# Side-chain replacements in a minibinder against a Sodalis ketopantoate reductase family protein

The target, a ketopantoate reductase family protein from Sodalis (possibly a single domain of it), presents a largely nonpolar helical surface interrupted by a short loop and a few charged side chains. A binder has to cover the nonpolar parts while accommodating those charges and the loop's exposed backbone. The starting point was a three-helix minibinder. All structures and binding effects described here were computed, and none was measured.

Target sequence: MPSITTALWEKWILLSSLGGITCLMRGTIGQVAAAPGGEAFAHALIEEVASVAEAGGYRRRDEVIAETTSLLTQ

Starting binder: SLFALELRADSARFFKILRKAFFQAVETGDVESEEMDEDLEEAYELMKRRFERAGFEVDDPKTFVKNMKSELKEAAEEIKEEMKEHFENS

This is the structural model for those sequences.
């Protein structure tokens, strides 16, 4: 089971990626993945959100990053 | 490439603003402040151009701020519940 600090960062990763994109877009998350270059766009955003968390001390768990990426590319 | 690095810099600032906002929401339990509104409006402007260059339409800044505050509050409440369960089970 992850530490409280790890859980905090992982909640923030999901919030700021999926939540941030859906609050910003006039459209659905599926429209991002379907667009030309959309998967690369989503991967770039996920890598950047993970990098911000790592700058704050988070040690990334690959399975969590993969799950978040999957949600953005459905 | 240089474009990929440039895009990551824009994303970094956007996500740093959201990090500040989220930690404030967790700490205080409240998303209703002038500072929160100003921060979220800045985050909106940072990402608007990136999304528009990618061919996506974005909502207006007031709709973004309203919806983002709702998401921040929901996420903060969820992590607070997890923290409570952790301490009660320790």
């Amino acid at each position: 089971m992850p530490s409280i600090t790890t859980a905090l960062w992982e909640k923030w990763i999901l919030l700021s990626s999926l939540g941030g994109i859906t609050c910003l877009m006039r459209g659905t998350i599926g429209q991002v993945a379907a667009a030309p270059g959309g998967e690369a766009f989503a991967h770039a955003l996920i890598e950047e959100v993970a990098s911000v968390a790592e700058a704050g001390g988070y040690r990334r768990r690959d399975e969590v990053i993969a799950e978040t990426t999957s949600l953005l590319t459905q | 490439s240089l474009f990929a690095l440039e895009l990551r810099a824009d994303s970094a600032r956007f996500f740093k603003i959201l990090r500040k906002a989220f930690f404030q929401a967790v700490e205080t339990g409240d998303v209703e402040s002038e500072e929160m509104d100003e921060d979220l409006e800045e985050a909106y402007e940072l990402m608007k151009r990136r999304f528009e260059r990618a061919g996506f339409e974005v909502d207006d800044p007031k709709t973004f701020v309203k919806n983002m505050k709702s998401e921040l509050k929901e996420a903060a409440e969820e992590i607070k519940e997890e923290m409570k369960e952790h301490f009660e089970n320790s």

Every replacement was made in the binder. Each mutant was built on, and compared with, the current lead, which was initially the starting binder.

## 1. Positions 59 and 79

The first mutant combined D to N at loop position 59 with I to M at position 79 in helix 3. D59 had formed a backbone hydrogen bond with target L24 and a salt bridge with target R26, while I79 lay against target A7 and L8.

The modelled interface improved, and this mutant became the current lead. N59 gave up the salt bridge but kept the backbone bond and added hydrogen bonds to the backbone of target C23 and M25. M79 additionally reached target K11. Unlike a carboxylate, an amide can donate hydrogen bonds to exposed carbonyls, which may explain the gain, although either replacement could have contributed.

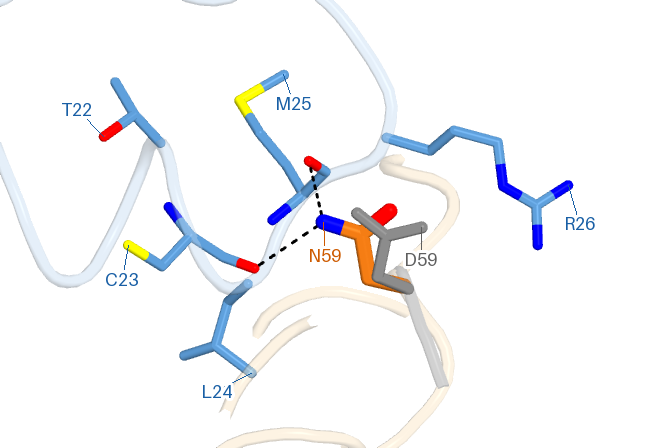
D to N at position 59 beside target C23, L24, M25 and R26, with the old side chain gray, the new one orange and target residues blue. Here and below, any dashes link polar atoms that lie close in one sampled model; the text follows the consensus of the predictions, so the two can differ.

## 2. Positions 51 and 58

F to H at position 51 in helix 2 was paired with V to I at loop position 58. F51 had nestled among target I21, L24, F41 and L45, whereas V58 only grazed the target loop.

The pair was computed to be unfavorable. H51 lost target I21 and L45, and I58 remained peripheral. A smaller, more polar ring probably suited this hydrophobic pocket poorly.

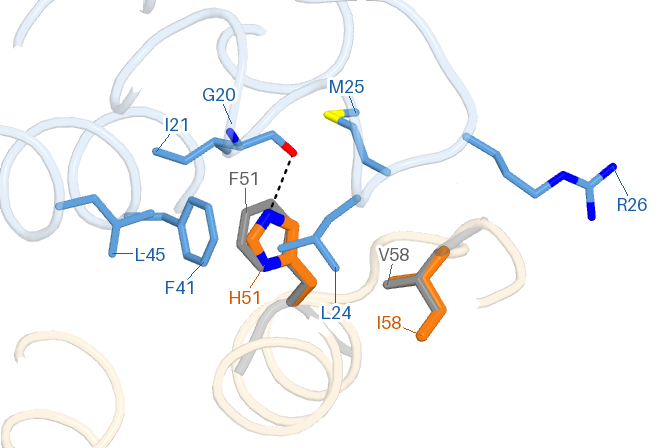
F to H at position 51 and V to I at position 58, near target I21, L24, M25, R26, F41 and L45.

## 3. Position 57

E to K at position 57 reversed the charge of a loop residue that had held target R26 through both a backbone hydrogen bond and a salt bridge.

Predicted binding was essentially unchanged, and the current lead stood. K57 kept the backbone bond and rested against target R26, suggesting that the salt bridge mattered little.

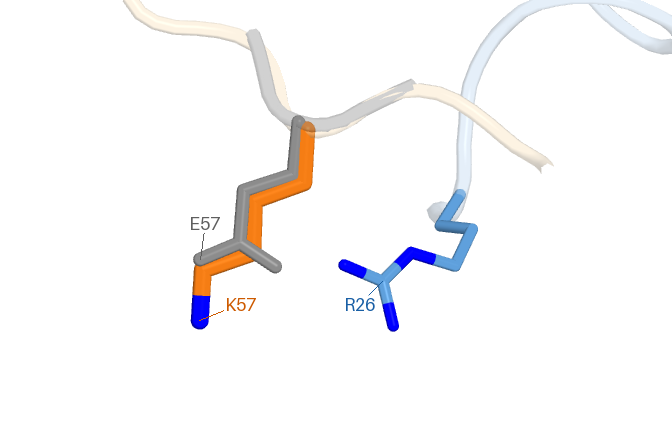
E to K at position 57, next to target R26.

## 4. Positions 7 and 56

L to Q at position 7 in helix 1 accompanied F to E at loop position 56. L7 had no persistent partner, while F56 covered target M25, V32, A35 and F41.

This mutant scored below the current lead. Q7 also stayed clear of the target, and E56 merely brushed target M25 and A35. The likely cost was exchanging an aromatic ring for a charge on a nonpolar patch.

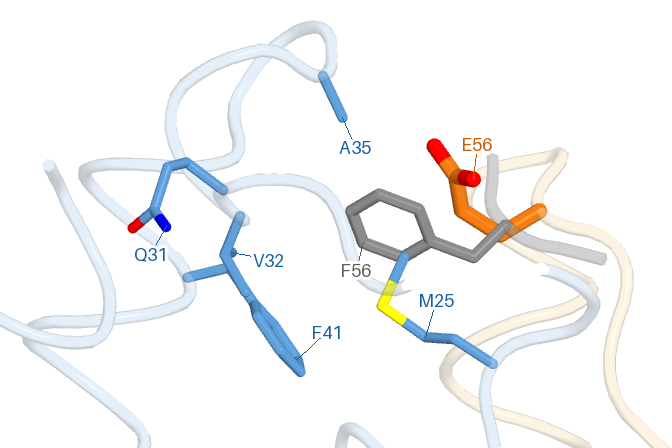
F to E at position 56, with target M25, V32, A35 and F41.

## 5. Positions 15, 50 and 54

The replacements were F to R at position 15, R to H at position 50 and A to Y at position 54. F15, in helix 1, had contacted target W12, S16, E48, V49 and V52. In helix 2, R50 touched target F41 and L45 and paired with target E48, and A54 met target F41.

The modelled interface deteriorated sharply. R15 made only glancing contacts, H50 retained just target F41, and Y54 touched target G37 and F41. Lost hydrophobic packing at position 15 was a plausible main cause, though it was not isolated.

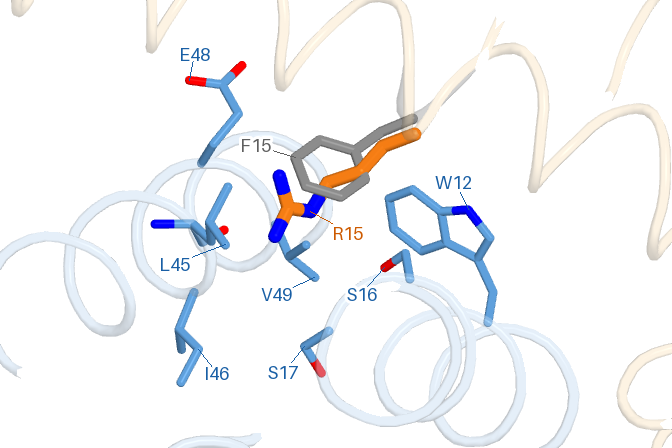
F to R at position 15, among target W12, S16, S17, E48 and V49.

## 6. Positions 8, 51 and 56

R to N at position 8 came with F to I at position 51 and F to L at position 56. R8, in helix 1, had no steady contact, while the two rings lay against neighboring nonpolar patches that shared target F41.

The combination was expected to reduce affinity. N8 skimmed target E48, I51 traded target I21 and L45 for M25, and L56 held only target M25. Both aliphatic side chains were hydrophobic, so the loss may have reflected size and shape.

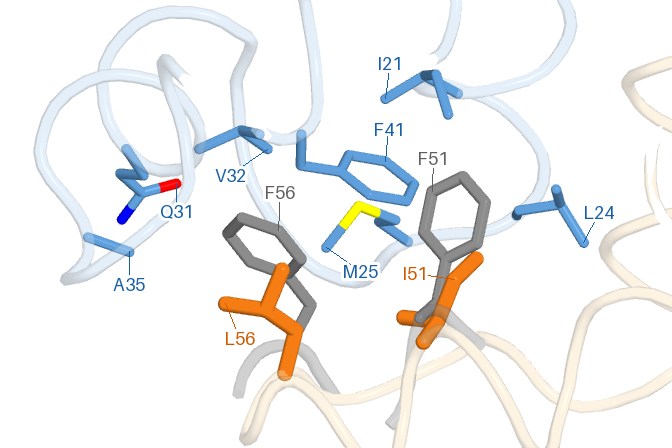
F to I at position 51 and F to L at position 56, near target I21, L24, M25, V32, A35 and F41.

## 7. Position 68

M to F at position 68 altered a helix 3 residue lying across target L15, G19 and C23.

The mutant scored level with the current lead and was not adopted. F68 kept those partners and added target G20, but the extra coverage brought no evident benefit.

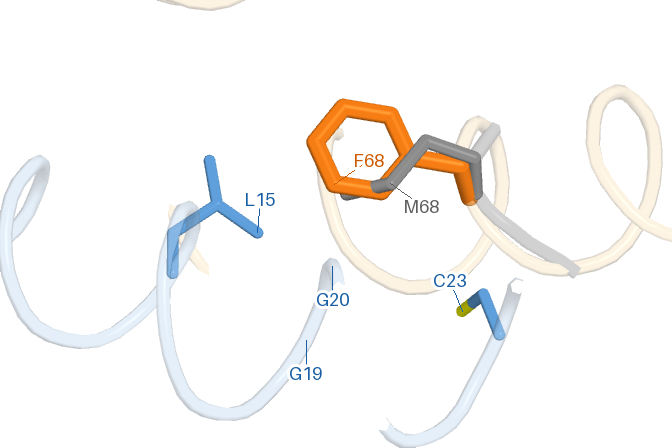
M to F at position 68, against target L15, G19, G20 and C23.

## 8. Positions 57 and 78

E to D at position 57 was combined with E to Q at position 78 in helix 3. The glutamates had formed salt bridges with target R26 and K11, respectively.

Together the replacements were computed to be neutral and were set aside. D57 kept only the backbone bond to target R26, while Q78 hydrogen-bonded to target K11. Neither salt bridge appeared essential.

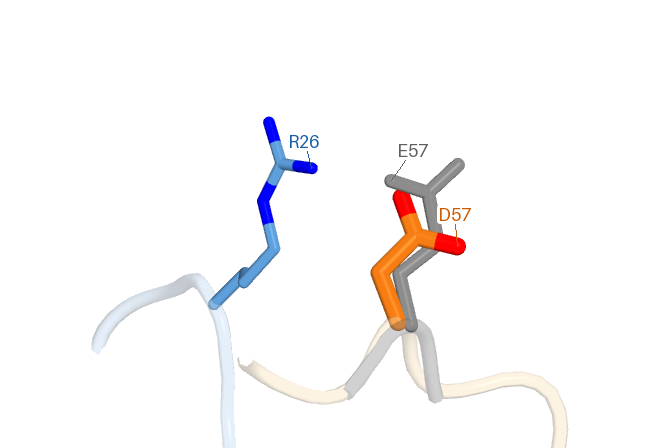
E to D at position 57, beside target R26.

## 9. Positions 12, 58 and 67

This mutant carried A to W at position 12 in helix 1, V to Q at position 58 and N to V at position 67 in helix 3. A12 had been at the margin of target V52, V58 had skirted the target loop, and N67 had touched target C23.

It was predicted to bind more weakly. Yet W12 of the binder reached target S51, V52 and A55, Q58 met target L24, and V67 kept target C23. These contacts did not explain the decline.

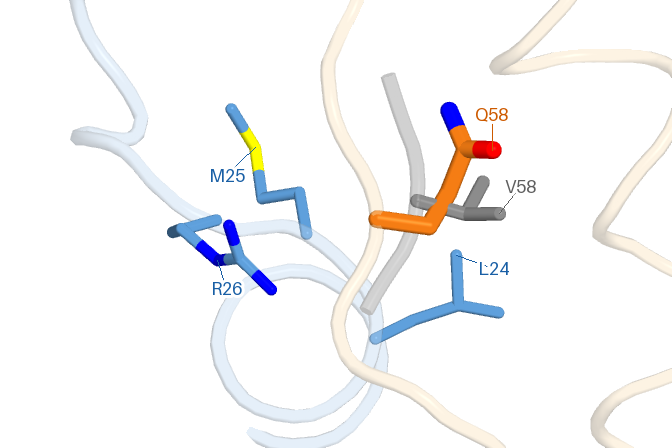
V to Q at position 58, alongside target L24, M25 and R26.

## 10. Positions 18 and 51

L to K at position 18 in helix 1 was tested with F to M at position 51. L18 had rested on target S16, and F51 occupied its hydrophobic pocket.

The result scored far below the current lead. K18 hydrogen-bonded to the backbone of target S16, while M51 lost target I21 and L45 and picked up M25. Partial burial of the lysine charge, poorer filling of the pocket, or both may have been responsible.

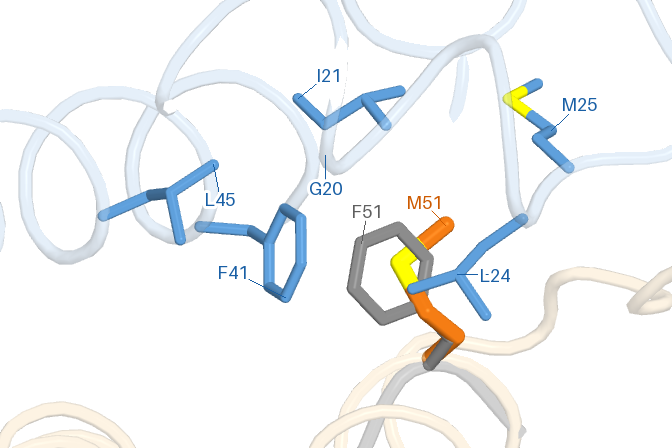
F to M at position 51, amid target I21, L24, M25, F41 and L45.

## 11. Positions 7, 50 and 57

L to F at position 7 joined R to S at position 50 and E to Q at position 57. L7 had been free of the target, R50 had engaged target F41, L45 and E48, and E57 had paired with target R26.

The modelled interface neither improved nor deteriorated, so the current lead was retained. S50 lost contact, but F7 settled onto target F41, A44 and L45, possibly compensating. Q57 preserved the backbone bond, again without a salt bridge.

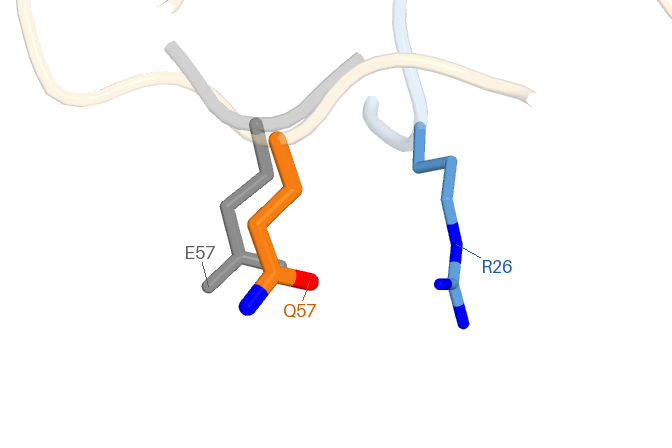
E to Q at position 57, next to target R26.

## 12. Positions 22, 51 and 79

F to Q at position 22 was combined with F to I at position 51 and the reversion M to I at position 79. F22, in helix 1, had contacted target L8, K11, W12 and L15. F51 sat between target I21, L24, F41 and L45, and M79 spanned target A7, L8 and K11.

The set was computed to be strongly unfavorable. Q22 kept only target W12 and L15, I51 kept only target I21 and F41, and I79 lost target A7. Packing thinned at all three positions, so no single one could be blamed.

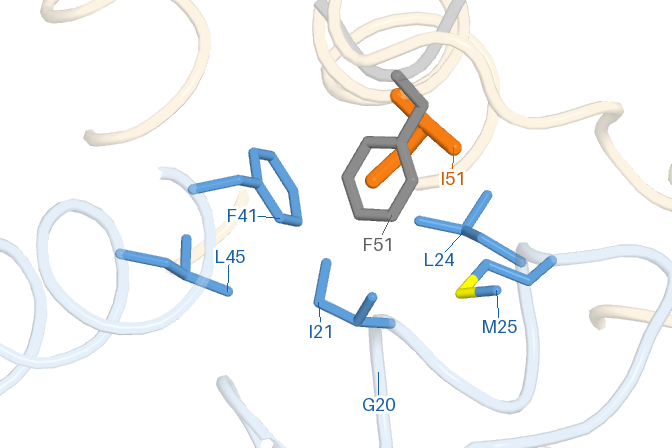
F to I at position 51, near target I21, L24, F41 and L45.

## 13. Positions 44, 72 and 80

Y to W at position 44 in helix 2 came with two helix 3 replacements, L to I at position 72 and K to R at position 80. Y44 had leaned on target L24, L72 had hardly reached target L15, and K80 had no stable contact.

This mutant was predicted to bind more tightly and became the current lead. I72 now sat against target L15, although W44 only grazed target L24 and R80 remained unengaged. Binder V26 and V58 regained contact with target L8 and L24, respectively. A subtle repacking may have helped, but the individual contributions were unresolved.

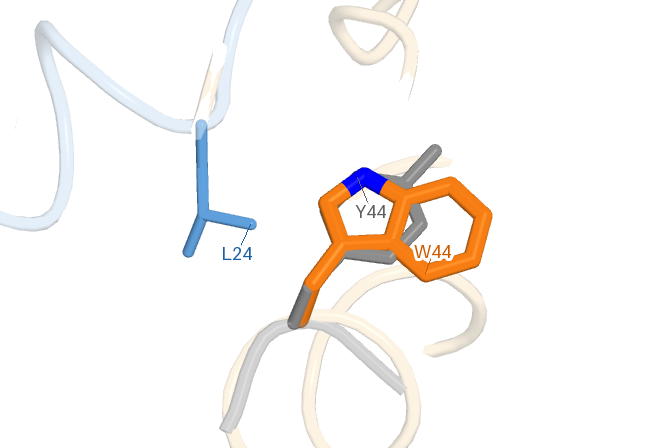
Y to W at position 44, beside target L24.

## 14. Position 68

M to F at position 68 was tested in the new background, where M68 contacted target L15, G19, G20 and C23.

This time the modelled interface deteriorated. F68 had the same partners, while binder M47 lost target L24 and binder A75 lost target L15. With methionine already reaching target G20, the rigid ring offered no new coverage and may have disturbed nearby packing.

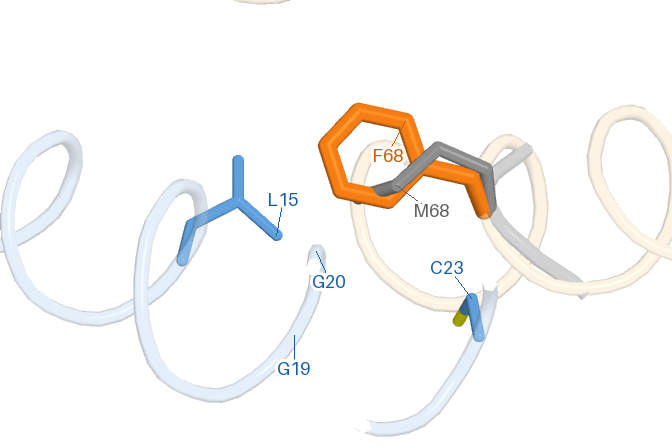
M to F at position 68, with target L15, G19, G20 and C23.

## 15. Positions 15 and 56

F to L at position 15 was paired with F to H at position 56. F15 had touched target W12, S16, L45, E48, V49 and V52, and F56 had covered target M25, V32, A35 and F41.

Reduced affinity was expected for this mutant. L15 of the binder kept all its predecessor's partners, whereas H56 made only marginal contacts. The polar ring seemed the likelier cause, though the smaller leucine may also have contributed.

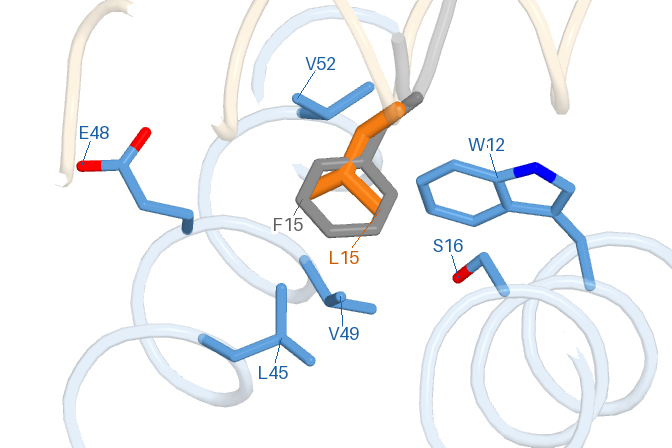
F to L at position 15, among target W12, S16, L45, E48, V49 and V52.

## 16. Positions 11 and 56

S to L at position 11 in helix 1 accompanied F to Y at position 56. S11 had hydrogen-bonded to target E48, and F56 lay on the patch around target V32.

Predicted affinity stayed about the same, and neither replacement was kept. L11 exchanged the hydrogen bond for packing against target A44, L45 and E48. Y56 lost target F41 but held M25, V32 and A35 and hydrogen-bonded to the V32 backbone. Gains and losses may have balanced.

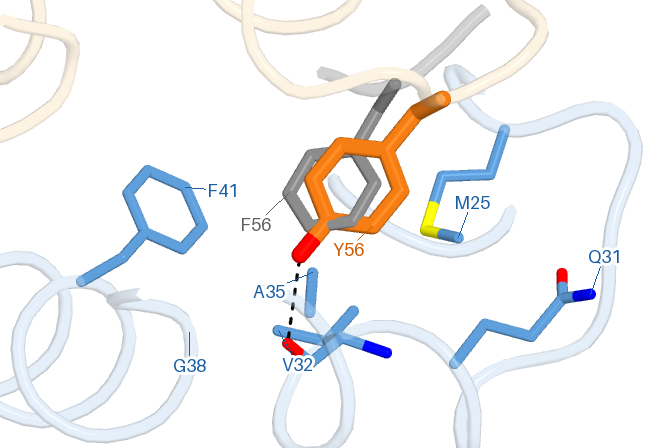
F to Y at position 56, against target M25, V32, A35 and F41.

## 17. Positions 16 and 56

K to R at position 16 in helix 1 was combined with F to L at position 56. K16 had just brushed target V52, and F56 had spanned target M25, V32, A35 and F41.

The mutant scored on a par with the current lead, which remained in place. R16 stayed peripheral, and L56 shifted onto target Q31, V32 and A35. Position 56 thus appeared not to require a ring. This pointed toward position 51 as the problem in mutant 6, although the backgrounds differed.

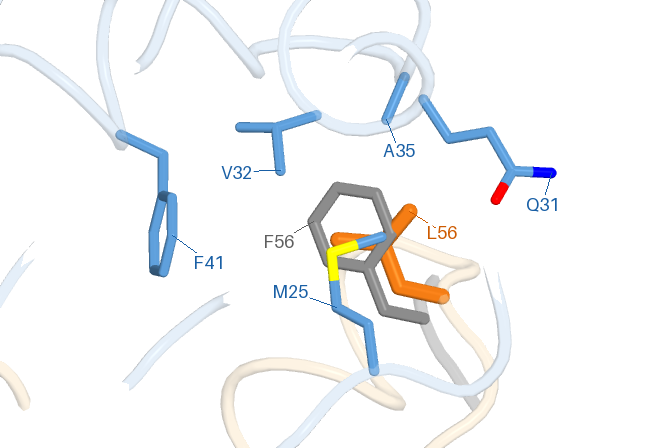
F to L at position 56, near target M25, Q31, V32 and A35.

## 18. Position 7

L to D at position 7 placed a charge on a helix 1 site that had no steady contact with the target.

The replacement was expected to enhance affinity and was adopted. D7 made no lasting contact either, but the neighboring binder residue R8 now lay against target E48 and hydrogen-bonded to target S51. The effect was presumably indirect, perhaps through the positioning of R8 or stabilization of the helix's N-terminal end.

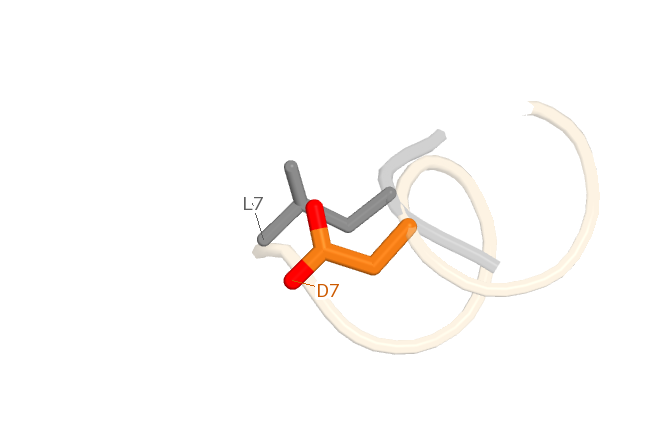
L to D at position 7, with no target residue close enough to be drawn.

## The resulting binder and what the target favors

Mutant 18 was the best design overall and scored far above the starting binder. It carried the replacements from mutants 1, 13 and 18, giving D7, W44, N59, I72, M79 and R80, and its interface was predicted with confidence.

Final binder: SLFALEDRADSARFFKILRKAFFQAVETGDVESEEMDEDLEEAWELMKRRFERAGFEVNDPKTFVKNMKSEIKEAAEEMREEMKEHFENS

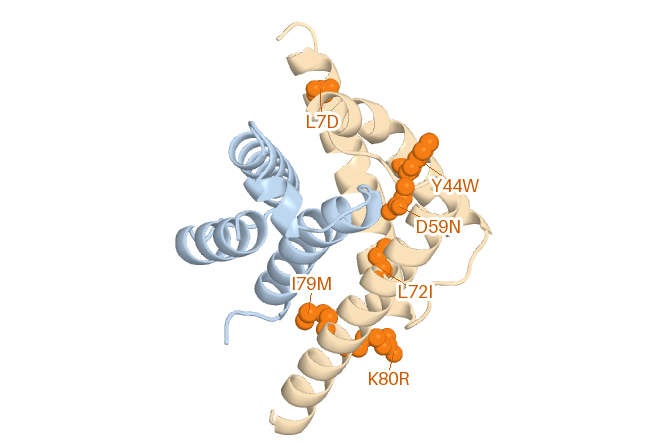
The final complex, with the target pale blue, the binder pale orange and side chains that differ from the start shown as orange spheres.

The predictions favored an interface carried by large hydrophobic side chains: binder F15 between target W12 and V49, binder F22 against target L8, W12 and L15, and binder F51 among target I21, L24, F41 and L45. Every mutant that altered one of these rings fared worse, although always alongside other replacements. At binder position 56, F, Y and L could all cover target V32 and A35, whereas mutants with E or H lost ground. In helix 3, the models favored flexible M at position 68, and the improved designs carried I72 against target L15 and M79 against target A7, L8 and K11.

At the target loop, the predictions favored backbone hydrogen bonding from binder positions 57 and 59, with an amide at 59. Salt bridges from positions 57 and 78 appeared dispensable, and aspartate was preferred to leucine at the noncontacting position 7. The models argued against placing charged or polar groups on the nonpolar patches, shrinking the ring at position 51, or adding bulk merely to make more contacts.